Target, a MaoC-like domain-containing protein from Actinomycetes: MQVGARLPERHITAVNAEHIKQVALVLRDSNPIHFDLEAVAKAGLGDREVNQGGSTMAYVLDLLTEWAGSRAALRTVSCSFRSNVFAGDDVVVGGEVTAITEDAAGALVECTVWAKTNGRRAIQGSATVAVPRRSAG

Starting nanobody (VHH): QVQLQESGGGLVQAGGSLRLSCAASERLDDNWLLGWYRQAPGKEREFVATIYGDGFAFYADSVKGRFTISRDNAKNTVYLQMNSLKPEDTAVYYCAAANVRTSGAMQYWGQGTQVTVSS

Structure prediction before any mutation:
Amino acid sequence: MQVGARLPERHITAVNAEHIKQVALVLRDSNPIHFDLEAVAKAGLGDREVNQGGSTMAYVLDLLTEWAGSRAALRTVSCSFRSNVFAGDDVVVGGEVTAITEDAAGALVECTVWAKTNGRRAIQGSATVAVPRRSAG
Amino acid sequence: QVQLQESGGGLVQAGGSLRLSCAASERLDDNWLLGWYRQAPGKEREFVATIYGDGFAFYADSVKGRFTISRDNAKNTVYLQMNSLKPEDTAVYYCAAANVRTSGAMQYWGQGTQVTVSS
Repeated sequence: MQVGARLPERHITAVNAEHIKQVALVLRDSNPIHFDLEAVAKAGLGDREVNQGGSTMAYVLDLLTEWAGSRAALRTVSCSFRSNVFAGDDVVVGGEVTAITEDAAGALVECTVWAKTNGRRAIQGSATVAVPRRSAG
Repeated sequence: QVQLQESGGGLVQAGGSLRLSCAASERLDDNWLLGWYRQAPGKEREFVATIYGDGFAFYADSVKGRFTISRDNAKNTVYLQMNSLKPEDTAVYYCAAANVRTSGAMQYWGQGTQVTVSS
């Protein structure tokens, strides 16, 4: 692993409007922007159901967790939410290694992360991941 | 607490133009959805235009092609350029802001600025 290495991309094909609605029910979130298109338009948020911010963040966390091998390896995650993700969007989640700091316990890897849809980066951020030093057998 | 202050309202003849400005008391970074809403006497407040941190904007059908929303994050300011004004655009115009991560509705509102379009 070296600085500039790309994380394996994760793809979400056509964010599911029914799933957005189901998540709203589970969270007991009555905000109609998740299921009522008239409410979305009146709020000035567009013309399709709005994905929950937590769901969009989860796409990034899934990438990092899969790449790192466990949730416990994630030390920090900090992201800007630059726009909403909407029902029907195709989302590409990615990242790039920006720094590696080694010590006796292993390596701390810093990376940028993003969630991209429709040519726009809906999420842009950074993360740090701890990679333990492996003892050679 | 974000405080929003509108300016640029006034009296203008039909067909004329105005530019509204809204200054924020705190830095509004890419996490913030900004917008303009308006309320005519006896009517509910209605959506006019919104803009995301990446510059993507939505417009109400009634203003498309005539109004342009823009933002200048360095100046903590959002603008509404209003062209080809009509008497039905007469209203109090409100600036609003919402953090995209945490809210699906506008959280902070300005005091409003009057726009009056005479025939």

The site included target residues A43 to G46, the stretch from S80 to F86, and R120. The nanobody's CDR2 reached all three, with framework residues beside the first and CDR1 and CDR3 beside the second. All structures and binding outcomes here were computed, and none was measured experimentally. Residues are numbered sequentially along each chain, without an antibody scheme.

## Mutant 1: positions 31 and 103

The binder with N31D/S103Q was predicted to be a far stronger hit than the starting sequence. Binder S103 had made no stable contact, whereas the longer glutamine lay against target Q52 and hydrogen-bonded to target N84 and the backbone of N51 and G53. Its own backbone bonded to target N31. Binder position 31 stayed against target S80 but lost a hydrogen bond to the F81 backbone. The glutamine's reach is a plausible explanation, though neither mutation was tested alone. This mutant became the parent sequence.

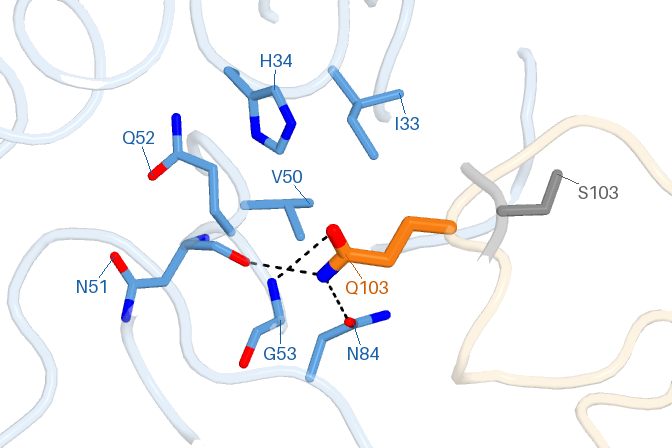
S103Q, with the old side chain gray, the new one orange, and target residues including N51, G53 and N84 blue. Here and below, any dashes link polar atoms that lie close in one sampled model; the text counts only contacts that most of the models share.

## Mutant 2: positions 100 and 101

Following V100L/R101S, the binder was predicted to bind more weakly, so the parent sequence stayed. Leucine kept valine's contacts with target F81 and R82 but missed S83. Serine only grazed target F81 and lost arginine's hydrogen bond to the C79 backbone. Either loss could have mattered.

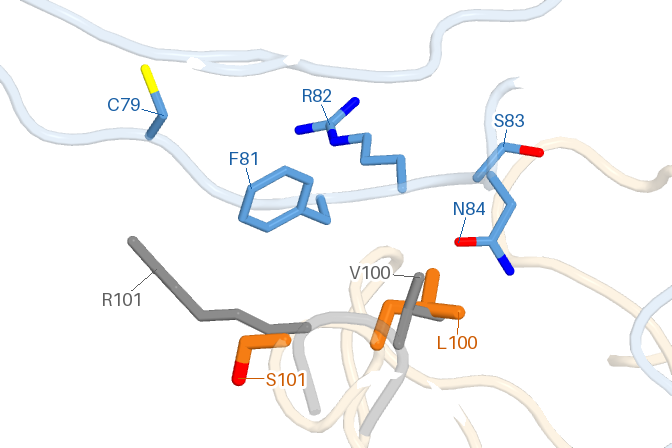
V100L/R101S beside target C79, F81, R82 and S83.

## Mutant 3: positions 54 and 58

Judged against the parent sequence, D54E/F58R greatly diminished predicted binding and was dropped. Binder D54 had formed a salt bridge with target R120, while binder F58 rested on target L45, G46 and F86. Glutamate keeps the charge but adds length, which might have upset that bridge, though the mutant could not be placed reliably enough to tell.

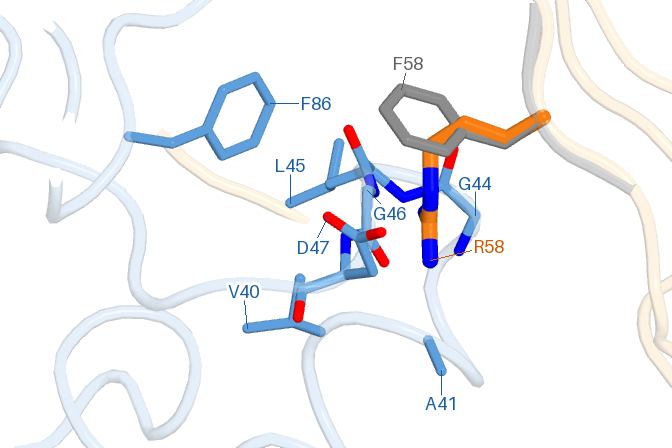
F58R laid onto the parent's pose, near target L45, G46 and F86.

## Mutant 4: positions 58 and 101

Here F58R/R101S raised predicted binding, giving a new parent sequence. Arginine, whose long stem can pack like a hydrophobic side chain, kept phenylalanine's contacts with target L45, G46 and F86. Binder S101 still met target F81, without the bond to C79. Binder Y37 and Q103 settled against target A43 and G53 respectively, but hydrogen bonds from binder Y52 and Q103 disappeared, so the contacts do not clearly explain the gain. Both mutations had just appeared in losing pairs, a reminder that a pair's result need not apply to each member.

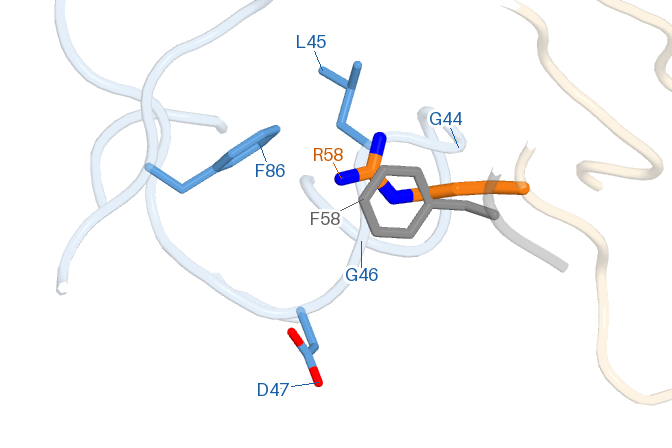
F58R beside target L45, G46 and F86.

## Mutant 5: positions 58 and 103

The binder with R58D/Q103S was a far weaker predicted hit and was discarded. No dependable pose emerged. Both side chains were shortened, plausibly sacrificing arginine's fit against target L45, G46 and F86 and glutamine's hydrogen bond to target N84.

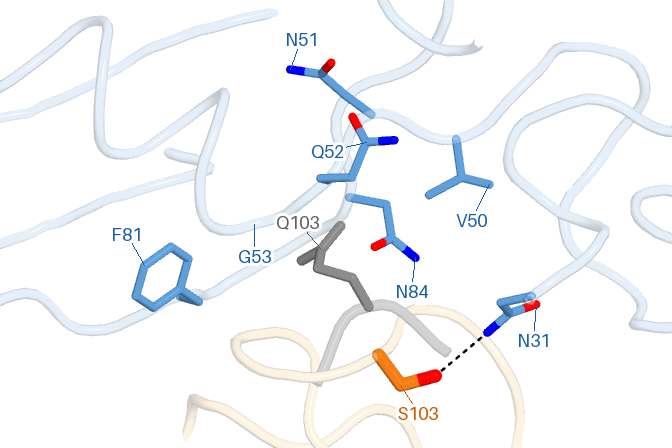
Q103S with target N31, G53 and N84.

## Mutant 6: positions 56 and 103

Following F56N/Q103S, modelled binding was weaker, and the parent sequence was retained. Asparagine still touched target R120, as phenylalanine had. Serine merely brushed target N31 and I33, losing glutamine's hydrogen bonds, and binder T50 lost its packing against target G44. This again suggested that position 103 needed reach, although F56N may have contributed.

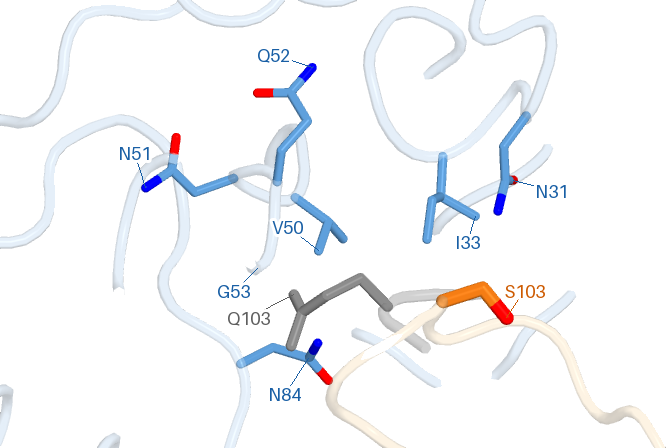
Q103S near target N31, I33 and N84.

## Mutant 7: positions 31 and 100

Judged against the parent sequence, D31S/V100L improved predicted binding and was carried forward. Binder position 31 remained peripheral, and leucine covered target F81, R82 and S83 as valine had. Binder Q103 gained contact with target F81 and a hydrogen bond to the S83 backbone, while binder D30 lost its salt bridge to target R82 and binder S101 eased off target F81. The L100 and S101 combination had fared worse in mutant 2, so its value may have depended on positions 31 and 58.

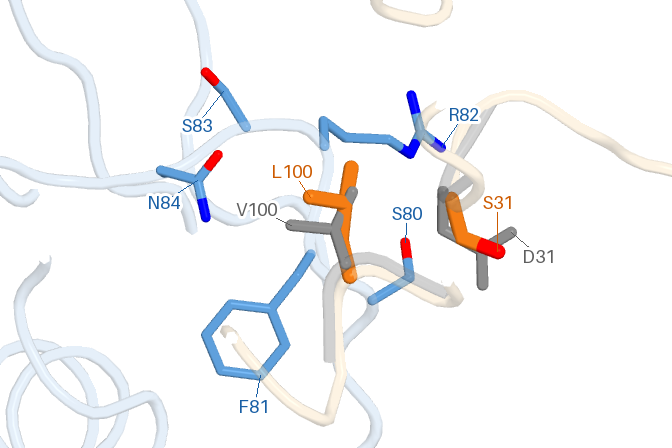
D31S/V100L along target S80 to N84.

## Mutant 8: positions 50 and 58

Here T50Y/R58I sharply lowered predicted binding and was not kept. Tyrosine preserved threonine's hydrogen bond to the target G44 backbone and also reached L45. Isoleucine, however, gave up arginine's contacts with target L45, G46 and F86. Its shorter, branched chain may have fitted poorly, or the tyrosine may have crowded it.

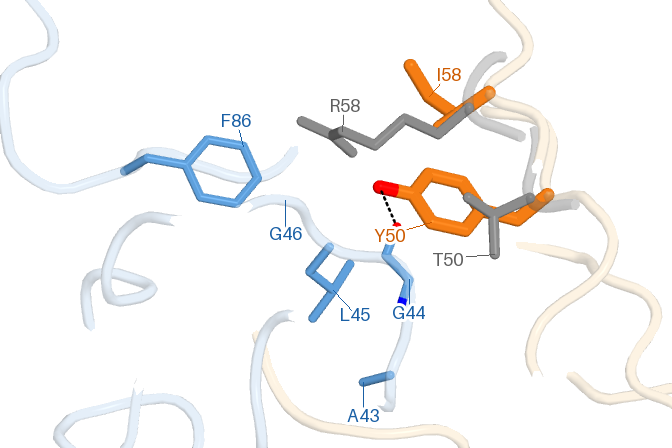
T50Y/R58I beside target G44, L45, G46 and F86.

## Mutant 9: positions 50 and 100

The binder with T50D/L100F was computed to be a far weaker hit and was set aside. Its pose was uncertain. Aspartate put a charge where threonine had met the target G44 backbone, and phenylalanine may have been too bulky for leucine's place against target F81 to S83.

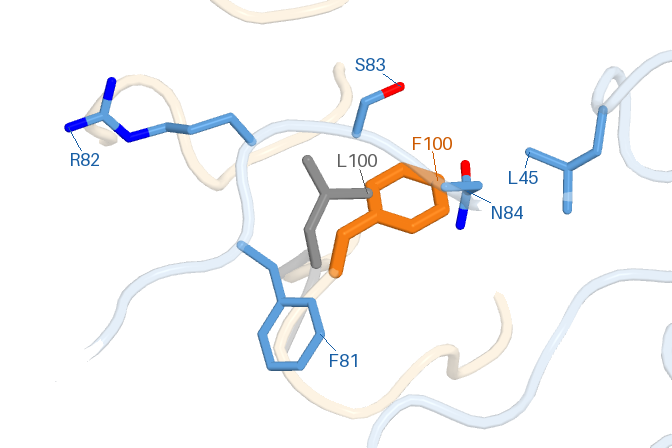
L100F laid onto the parent's pose, near target F81, R82 and S83.

## Mutant 10: positions 56 and 101

Following F56D/S101F, the binder was expected to bind much more weakly, leaving the parent sequence unchanged. Aspartate added a salt bridge to target R120, and binder F101 reached target G53, G54 and F81, where serine had hardly touched. Yet binder T50 lost its hold on target G44, and binder R58 left target L45 and sat near the like-charged R120. Those disruptions may have outweighed the attractive new contacts.

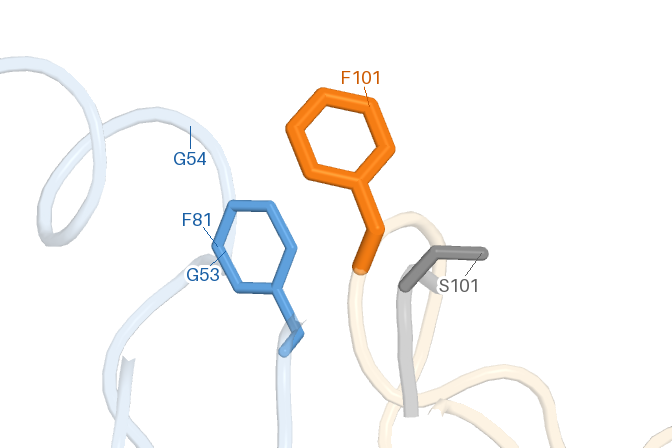
S101F with target G53, G54 and F81.

## Mutant 11: positions 50 and 101

Judged against the parent sequence, T50Y/S101I gave much poorer predicted binding and was dropped. It added bulk where threonine had bonded to target G44 and serine had skimmed target F81. Without a trustworthy pose, the cause remained open.

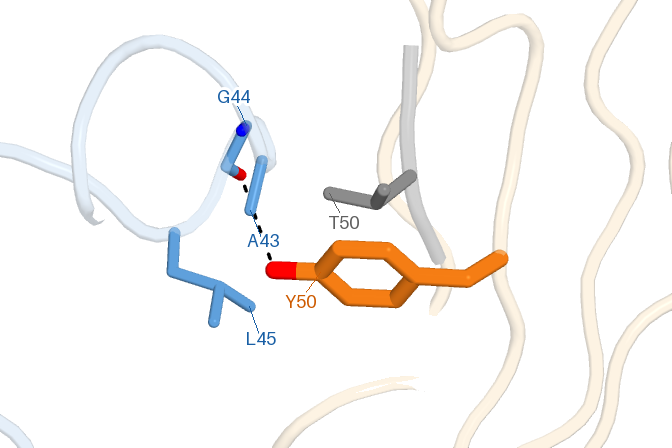
T50Y beside target A43, G44 and L45.

## Mutant 12: positions 56 and 101

Here F56W/S101R greatly lowered computed binding and was rejected. Tryptophan stayed against target R120, arginine restored contact with target F81, and binder D30 regained its salt bridge. However, packing was lost between binder T50 and target G44, and between binder R58 and target F86, suggesting that the larger residues unsettled CDR2.

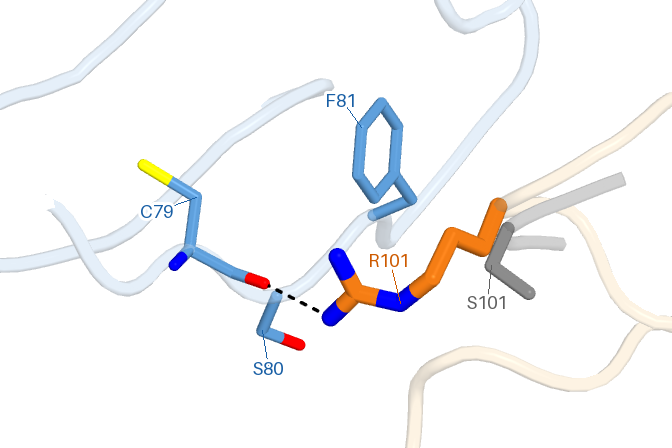
S101R near target C79, S80 and F81.

## Mutant 13: positions 33 and 103

The binder with L33K/Q103H was a much weaker predicted hit and went no further. It could not be positioned with confidence. Lysine introduced charge where leucine had lightly touched the hydrophobic target L45, and histidine may have been unable to reproduce glutamine's hydrogen bonds to target S83 and N84.

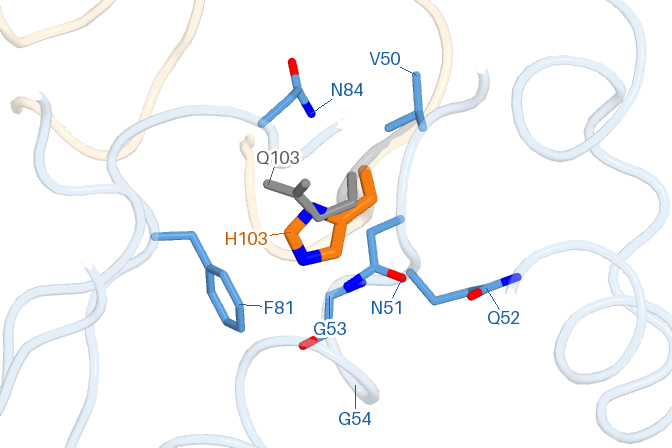
Q103H with target G53, F81 and N84.

## Mutant 14: positions 52 and 56

Following Y52T/F56E, predicted binding was far weaker, and the parent sequence stood. Threonine kept tyrosine's contact with target S83 but lost its packing and hydrogen bond at N84. Glutamate added a salt bridge to target R120, while binder T50, R58 and Q103 each lost some packing. As in mutant 10, the extra charge pair apparently could not compensate.

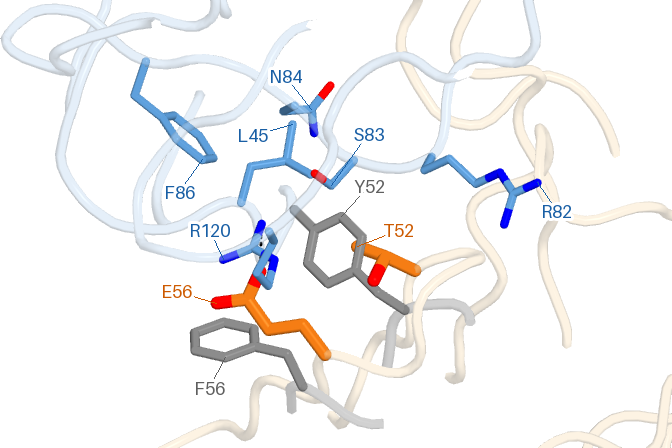
Y52T/F56E near target S83, N84 and R120.

## Mutant 15: positions 50 and 58

Judged against the parent sequence, T50M/R58Y greatly diminished modelled binding and was discarded. Methionine touched target G44 and L45 but lacked threonine's hydroxyl and its hydrogen bond. Tyrosine only grazed target G44, losing arginine's contacts. As in mutant 8, bulk at position 50 may have kept position 58 off the target.

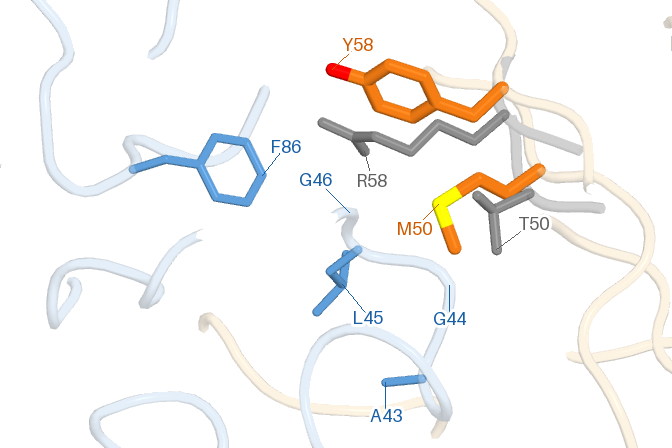
T50M/R58Y beside target G44, L45, G46 and F86.

## The overall best design

Mutant 7, carrying N31S/F58R/V100L/R101S/S103Q relative to the start, was predicted to bind far better than that sequence, with a confidently modelled interface.

Its sequence: QVQLQESGGGLVQAGGSLRLSCAASERLDDSWLLGWYRQAPGKEREFVATIYGDGFARYADSVKGRFTISRDNAKNTVYLQMNSLKPEDTAVYYCAAANLSTQGAMQYWGQGTQVTVSS

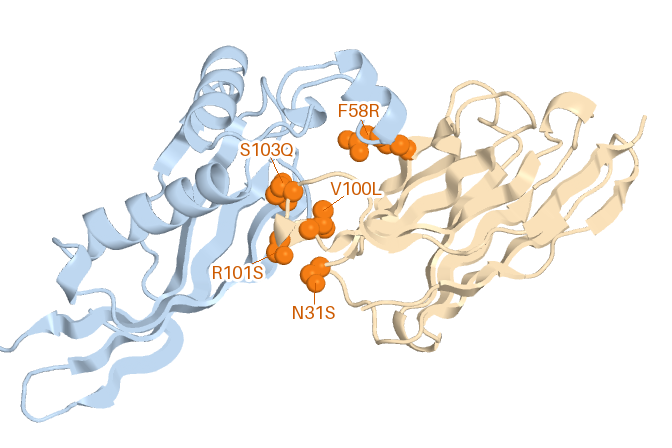
The final complex, with the target pale blue, the binder pale orange, and side chains that differ from the start as orange spheres.

Because mutations came in pairs, preferences at single positions are inferences. In CDR3, the predictions favored glutamine at 103, reaching target S83 and N84, and a medium aliphatic residue at 100 against target F81 to S83. Serine sufficed at the peripheral binder positions 31 and 101.

In CDR2, they favored a small hydrogen-bonding threonine at 50 against target G44, tyrosine at 52 on target N84, and arginine or phenylalanine at 58 across target L45, G46 and F86. Binder D54 and F56 supplied charge and a flat ring for target R120. Framework Y37, E44 and F47 also met target K42 to G44, though they were never varied.

The predictions disfavored pairs that put bulk or charge at binder position 50, replaced F56 or Q103, or enlarged S101. New salt bridges did not rescue mutants whose CDR2 lost its fit against the target's G44 to G46 loop.